The target is 6-carboxy-5,6,7,8-tetrahydropterin synthase from Nosocomiicoccus.

Target sequence: MFYNYEITKEFHFSASHQLDYLPEGHQCKRLHGHNYIVKVTLGSDELNDDGFVTDFGLLKPIKVFIDENLNHRHLNDVFDFKTTSENIAKFFYEKIKNELNMDNVVEVAVSETPKTSARYRELR

Starting nanobody, numbered sequentially rather than by an antibody scheme: QVQLQESGGGLVQPGGSLRLSCAASGFSLDLYIMSWVRQAPGEGREWVSAIRSRTGTTYYADSVKGRFTIARDNVKNTLYLLMDSLKSDDTAVYYCARDQFASIGIPDIDIWGQGTQVTVSS

Backbone model:
């Protein structure tokens, strides 16, 4: 699965969470927070008439979702899954692809720090 | 293109059993609280059961506790309701539902299935 062109948009939010299923003594079991970065990659083999893969504005519902539900929130109150970066990436990928109907999403990457990243993608 | 599709309803005699299935497409069931809700003729919707993703904890309405079992198969992305010891009061359309948030108490359902009819009659 390869596209000739790919574009990426970043979204940022700050949130707390706990991985409360982890063993006692694990740092992530305690309440802690991250400055999350969500990178959405879209692809296309051809550009549209304006020379774009797609208009980044079509991702506005993702920014709205983040601002209303995640930013400055406790993720355990929002998501009912184990709130690892891997699962957050999968959640956003599925939302973009299937709820926003953007079949050209290539992957979503979620970072808790500038040095680490978890990515989710599906075969086309 | 998110969808929930129920199946497995039918006509059964009192005391009988049925297994309802709900196939999810467009999202992973294990990212959400999933519920069964039913509607008897001429009545409002009644919550029946729910299963949490994070803990796997199950919840049941008092009217079905001990008789119904909710289960999830993440490989098949399918939710089940196993119904035993069925009574005429269980006659209803049964809906599979996705709760969009991890709220405690009142569900916030954003996606419903089409429903499957269960009729308990001799």
């Amino acid at each position: 699965m390869f596209y000739n062109y790919e574009i990426t948009k970043e979204f940022h939010f700050s949130a707390s969470h706990q991985l409360d299923y982890l063993p006692e003594g694990h740092q992530c079991k305690r309440l802690h927070g991250h400055n999350y970065i969500v990178k959405v990659t879209l692809g296309s083999d051809e550009l549209n008439d304006d020379g774009f893969v797609t208009d980044f504005g079509l991702l506005k519902p993702i920014k709205v979702f983040i601002d209303e539900n995640l930013n400055h929130r406790h993720l355990n109150d929002v998501f009912d899954f184990k709130t690892t970066s891997e699962n957050i990436a999968k959640f956003f990928y599925e939302k973009i692809k299937n709820e926003l109907n953007m079949d050209n999403v290539v992957e979503v990457a979620v970072s808790e720090t500038p040095k680490t990243s978890a990515r989710y993608r599906e075969l086309r | 293109q998110v969808q929930l599709q129920e199946s497995g309803g039918g006509l059964v005699q009192p005391g009988g059993s049925l297994r309802l299935s709900c196939a999810a497409s467009g999202f992973s069931l294990d990212l959400y609280i999933m519920s069964w809700v039913r509607q008897a003729p001429g009545e409002g919707r009644e919550w029946v059961s729910a299963i949490r993703s994070r803990t796997g904890t199950t919840y049941y309405a008092d009217s079905v506790k001990g008789r119904f079992t909710i289960a999830r198969d993440n490989v098949k992305n399918t939710l089940y309701l196993l119904m035993d010891s069925l009574k005429s009061d269980d006659t209803a359309v049964y809906y599979c539902a996705r709760d969009q948030f991890a709220s405690i108490g009142i569900p916030d359902i954003d996606i419903w299935g089409q429903g499957t009819q269960v009729t308990v009659s001799s």

All structures and binding outcomes here are computed predictions, not measurements.

## Variant 1: I33K

With I33K in place, predicted binding is stronger than for the starting design. The isoleucine in CDR1 rests against target D80. Lysine keeps that contact and adds a hydrogen bond through its backbone, and an acidic neighbour plausibly suits it better. Nearby, binder R54 trades its salt bridge with target D20 for contacts with N76 and K82. This variant becomes the reference, the design on which new swaps are made and judged.

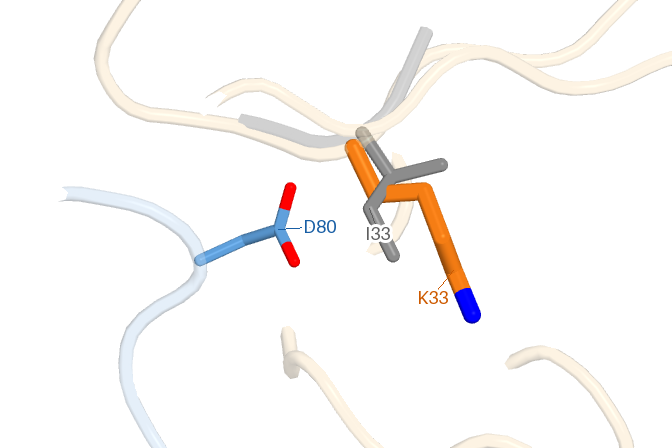
I33K beside target D80, with the old side chain gray, the new one orange and the target blue. Throughout, dashed lines are the polar contacts of just the one model drawn; the text goes by what most predictions agree on, which may be fewer bonds.

## Variant 2: S53T+F101L

Introducing S53T+F101L lowers predicted affinity. In CDR2, threonine keeps the backbone hydrogen bond to target D80 and leans on F81, though binder K33 loses its own bond to D80. In CDR3, leucine only grazes target N69 and V78, where the phenylalanine ring sat snugly. Either loss could matter, and the reference stays.

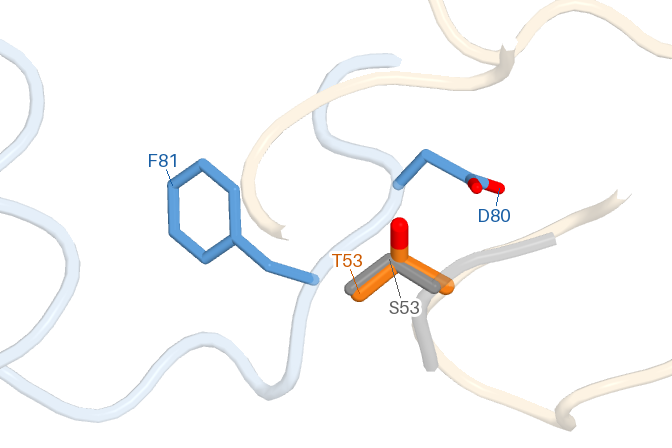
S53T with target D80 and F81.

## Variant 3: K33G+R54S

K33G+R54S is expected to weaken binding greatly. Both positions keep backbone hydrogen bonds to target D80, but serine in CDR2 gives up the arginine's contacts with N76, F79 and K82. Binder A102 also loses its backbone pairing with target V78. Shortening two long side chains together may loosen the hold on this loop, though their shares cannot be separated. The pair is dropped.

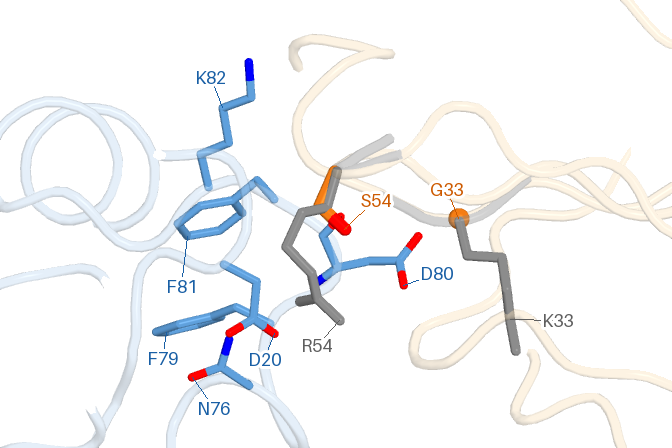
K33G+R54S with target D20, N76 and F79 through K82.

## Variant 4: K33G+D108S

With K33G+D108S, modelled binding is stronger than for the reference. Glycine gives up the lysine's packing against target D80 but keeps the backbone hydrogen bond, which needs no side chain. Binder L31 gains contact with target N87. Position 108 in CDR3 has no lasting contact before or after, so the contacts do not clearly explain the gain. Both swaps enter the reference.

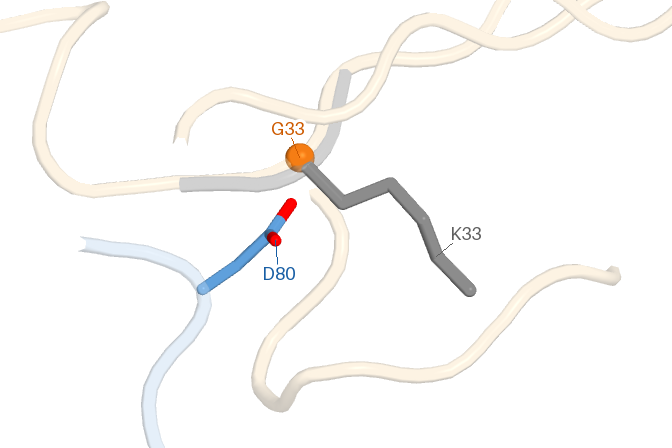
K33G next to target D80.

## Variant 5: S28K+S53E

Introducing S28K+S53E sharply lowers predicted affinity, and the binder can no longer be placed reliably. In the reference, S28 in CDR1 hydrogen-bonds to target K90 and E94, while binder S53 fits closely against target D80. Lysine may be too long for the first site, and glutamate would bring negative charge up to an aspartate at the second. Neither swap is kept.

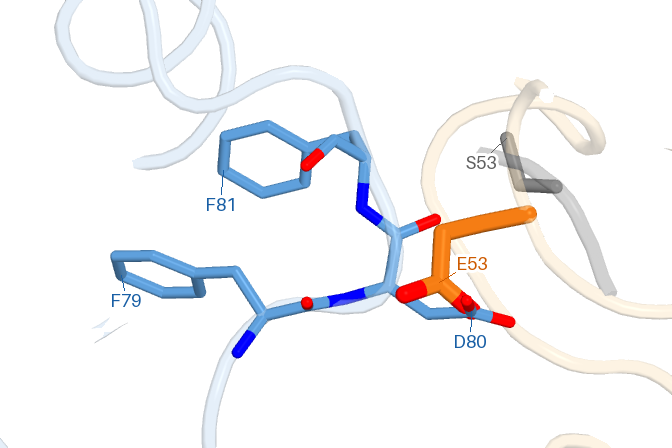
S53E laid onto the reference pose, with target F79, D80 and F81.

## Variant 6: R98Y+A102K

R98Y+A102K is expected to weaken binding substantially. Binder R98, at the base of CDR3, forms a salt bridge with target E99, which the neutral tyrosine hardly reaches. Binder A102 pairs its backbone with target V78 and lies against D80, whereas lysine holds no stable contact. Two CDR3 attachments thus disappear together, probably explaining the size of the drop. The reference stands.

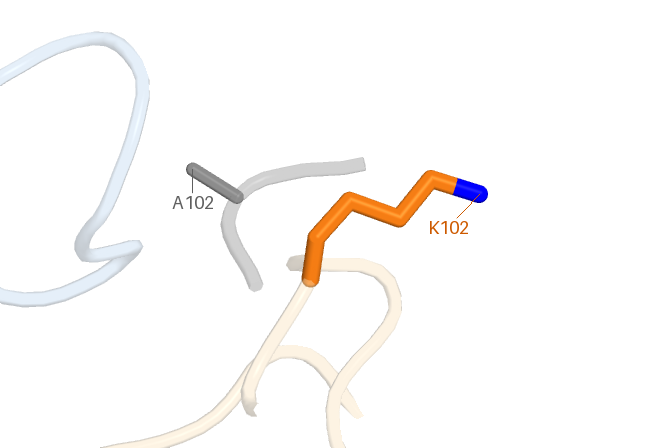
A102K, with the old binder laid onto the new pose and no target residue near enough to draw.

## Variant 7: G26S+S53D

With G26S+S53D in place, predicted binding is far weaker, and no trustworthy complex emerges. G26 in CDR1 normally hydrogen-bonds through its backbone to target N98, perhaps using a shape that glycine adopts most easily. Aspartate at 53 would put an acid beside target D80, as in variant 5. That makes repulsion a reasonable suspect, although neither variant isolates it. Both swaps are discarded.

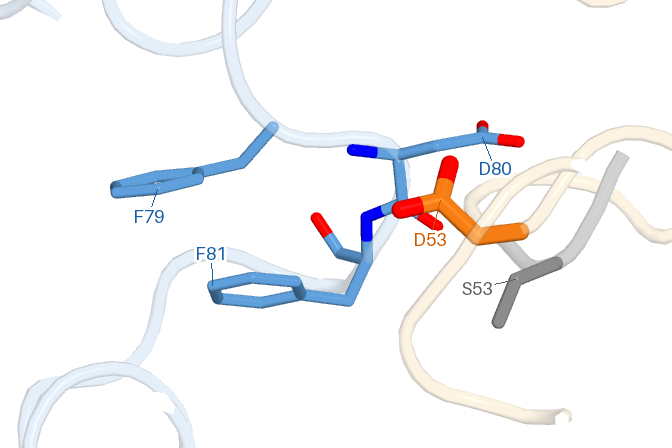
S53D laid onto the reference pose, near target F79, D80 and F81.

## Variant 8: L31F+G33I

Introducing L31F+G33I greatly reduces computed affinity and leaves the binding pose uncertain. In the reference, L31 in CDR1 nestles among target F81, N87, K90 and F91, a space that may not accept a rigid ring. Isoleucine also restores bulk beside target D80. Since the starting design docks with I33, the phenylalanine or the combination seems the likelier cause. The reference is unchanged.

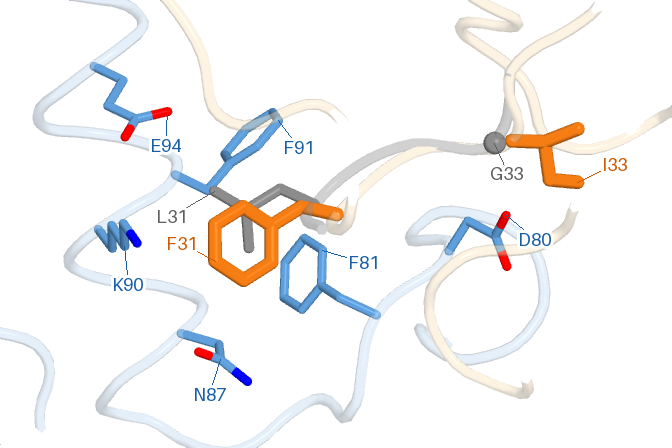
L31F+G33I laid onto the reference pose, with target D80, F81, N87, K90, F91 and E94.

## Variant 9: R54S

R54S is expected to weaken binding. Serine retains the backbone pairing with target D80 and still touches F81 and K82, so lost contacts do not explain the result. Arginine may help by covering more surface, or by holding positive charge near target D20 and D80. Because this swap comes alone, the cost can be assigned to position 54, and R54 stays.

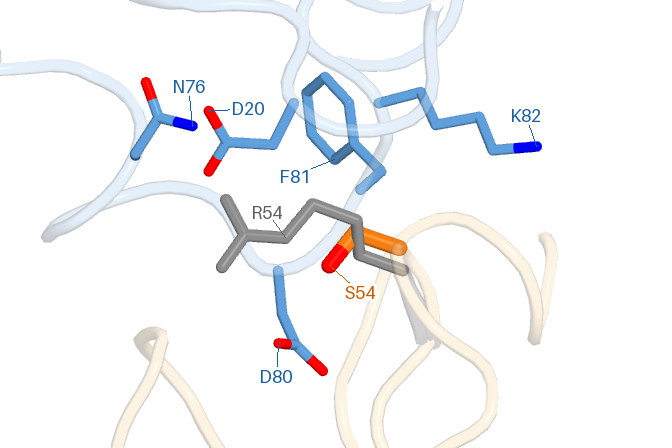
R54S among target D20, N76, D80, F81 and K82.

## Variant 10: S53N+A102V

With S53N+A102V, predicted binding is about the same as for the reference. Neutral asparagine preserves the serine's hydrogen bonds to target D80. Valine keeps the backbone pairing with target V78 and adds contact with D77 and F79. Elsewhere, binder D30 gains a salt bridge with target K90, while binder R98 comes close to the like charge of target K95. Gains and costs may cancel, and the reference is retained.

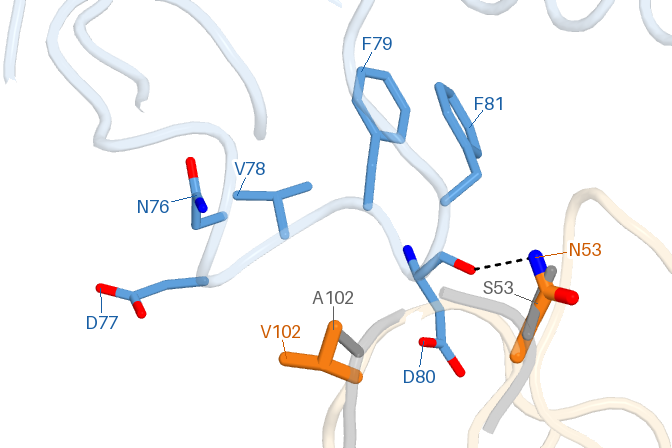
S53N+A102V along target N76 through F81.

## Variant 11: G33Y+R54Q

Introducing G33Y+R54Q lowers modelled affinity by a wide margin. Tyrosine lies against target D80, but the backbone hydrogen bond made by glycine is gone. Glutamine keeps the arginine's contacts with target D80, F81 and K82 while lacking its charge. The lost bond and lost charge may add up at this acidic loop. Neither swap goes forward.

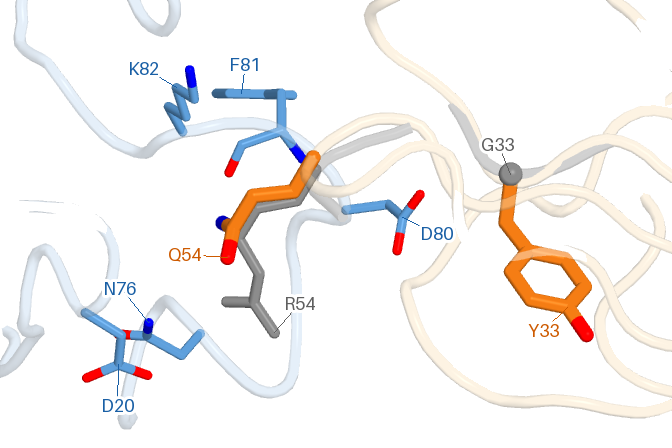
G33Y+R54Q with target D20, N76, D80, F81 and K82.

## Variant 12: D30I+R52L

D30I+R52L is expected to weaken binding. D30 in CDR1 only brushes target D80, F81 and K90, and isoleucine no longer reaches K90. In CDR2, leucine sits against target D80 much as arginine did. With so little change in contacts, charge is a possible explanation, since each swap removes a charge near an opposite one on the target. The reference stays.

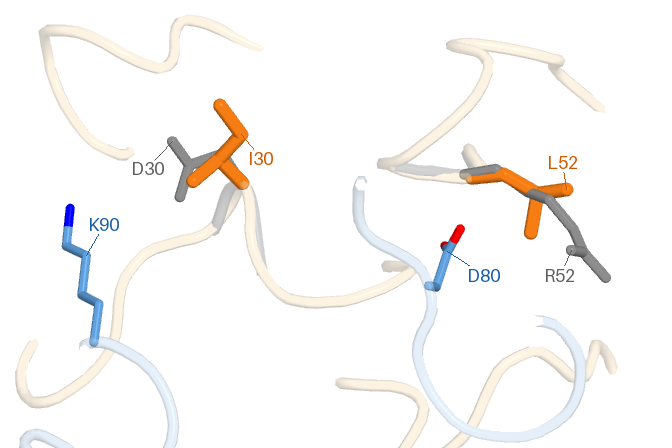
D30I+R52L with target D80 and K90.

## Variant 13: R98Y+F101L

With R98Y+F101L in place, computed binding is much weaker. Tyrosine forfeits the salt bridge to target E99, and binder V2 loses touch with that residue too. Where binder F101 spans target F65, N69 and V78, leucine reaches only F65. Each swap has now fared poorly with two different partners, suggesting, without proving, that both the charge and the ring matter. Both swaps are dropped.

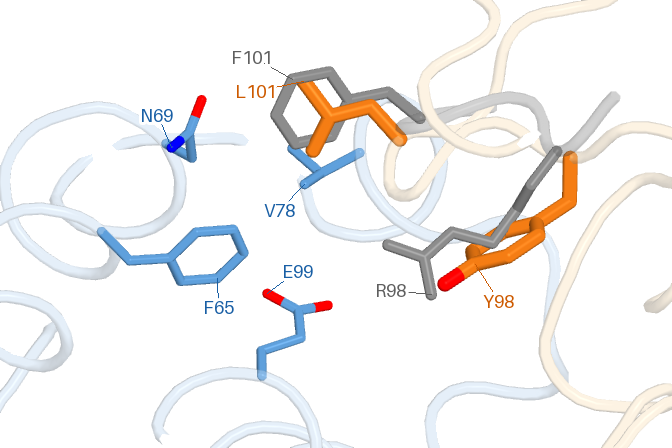
R98Y+F101L with target F65, N69, V78 and E99.

## Variant 14: I104E

Introducing I104E sharply lowers predicted affinity. Neither residue at this CDR3 position makes a persistent contact with the target, so the interface offers no direct explanation. Isoleucine may support the loop's shape, or an extra negative charge may be unwelcome near an acidic surface. The reference keeps I104.

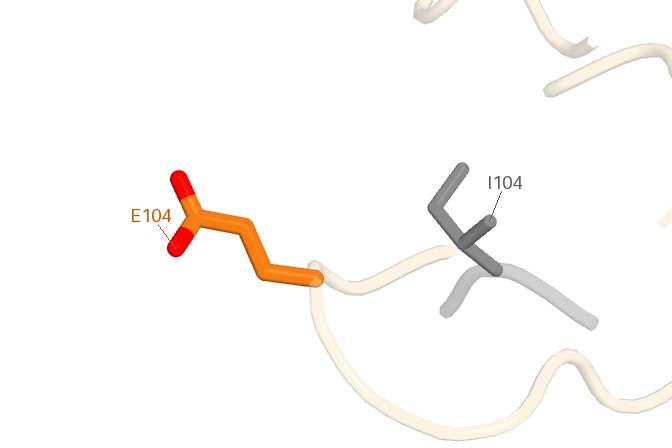
I104E, with the old binder laid onto the new pose and no target residue within drawing range.

## Variant 15: S28N+D30I

S28N+D30I is expected to weaken binding severely, with no dependable pose to inspect. Asparagine is polar, but it may be too large to reproduce the serine's hydrogen bonds to target K90 and E94. Isoleucine also removes an acid near that lysine. Since variant 12 still docks with D30I, suspicion leans toward position 28. The reference is unchanged.

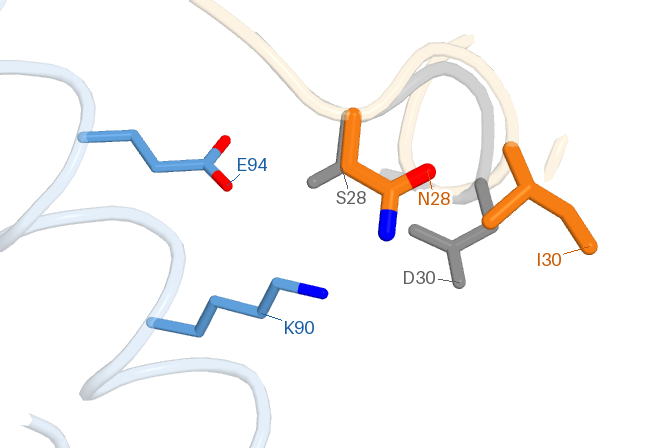
S28N+D30I laid onto the reference pose, beside target K90 and E94.

## Variant 16: R52K+F101T

With R52K+F101T, predicted binding is far weaker, and the binder docks differently. Lysine forms a salt bridge with target D77 in place of the arginine's contact with D80. Threonine meets target F79 and F91, away from the ring's site on F65, N69 and V78. These new contacts belong to a shifted pose and apparently do not repay what is lost. The pair is set aside.

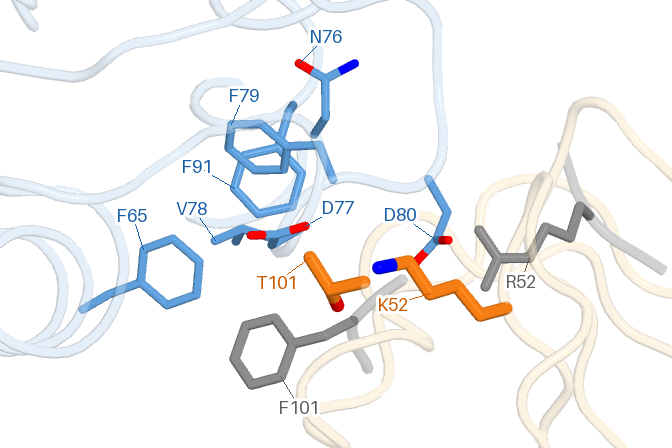
R52K+F101T with target F65, N76 through D80, and F91.

## Variant 17: G33Y

Introducing G33Y lowers predicted affinity. As in variant 11, packing against target D80 replaces the backbone hydrogen bond, and here binder F101 also loses contact with target F65. Glycine and lysine make that bond while isoleucine and tyrosine do not, so it may matter more than side-chain size. The milder drop here suggests that R54Q added to the loss in variant 11. G33 stays.

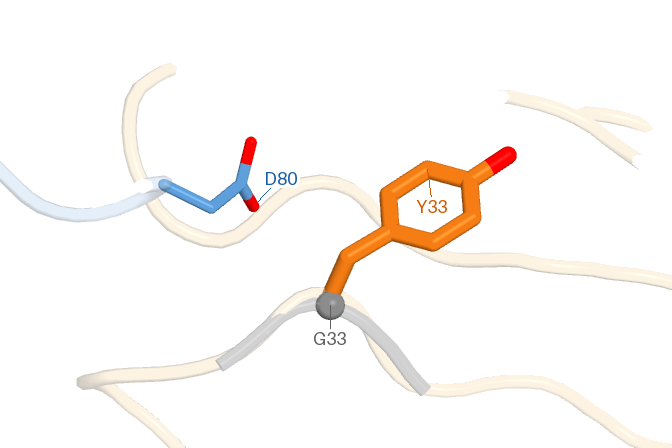
G33Y beside target D80.

## Variant 18: D99N+P107D

D99N+P107D is expected to improve binding. Neither CDR3 position engages the target consistently, before or after, and binder A102 picks up contact with target D77. The pair moves a negative charge along the loop and removes a rigid proline, which might let CDR3 settle more favorably. The contacts cannot establish that, nor say which swap matters. Both are carried forward.

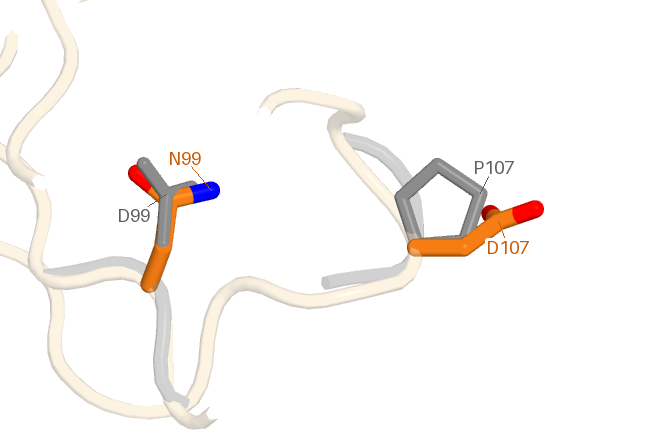
D99N+P107D, with no target residue close enough to draw.

## What the predictions favor

Variant 18 is the best design overall. It carries I33G+D99N+P107D+D108S relative to the start, and its predicted binding is far stronger.

Final sequence: QVQLQESGGGLVQPGGSLRLSCAASGFSLDLYGMSWVRQAPGEGREWVSAIRSRTGTTYYADSVKGRFTIARDNVKNTLYLLMDSLKSDDTAVYYCARNQFASIGIDSIDIWGQGTQVTVSS

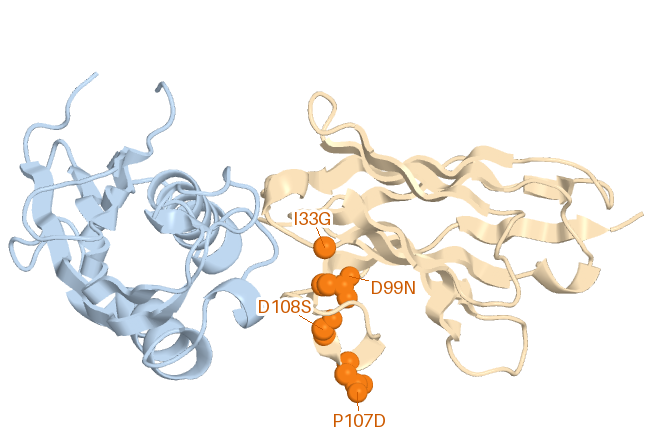
The whole final complex, with the target pale blue, the binder pale orange and side chains that differ from the start as orange spheres.

The predictions favor a binder that grips the target's V78 to K82 stretch largely through backbone hydrogen bonds, centered on D80. Binder position 33 should preserve its bond to D80, as glycine and lysine do. Position 53 suits a small, neutral, polar residue, serine or asparagine, and 102 suits a compact one, alanine or valine. Arginine is preferred at 54 and, less certainly, at 52.

Along the target's helices, the evidence comes from paired swaps. It favors binder S28 for hydrogen bonds to target K90 and E94, binder L31 against target F81 and F91, binder R98 opposite target E99, and an aromatic ring at binder 101 over target F65, N69 and V78. Binder Q1, V2 and G26 hold the edge near target N98.

The predictions argue against acids at binder 53 or 104, isoleucine or tyrosine at 33, larger residues at 28 and 31, lysine at 102, and removal of the interface arginines or the F101 ring. CDR3 positions outside the contact surface also count: the favored loop keeps I104 and carries N99, D107 and S108.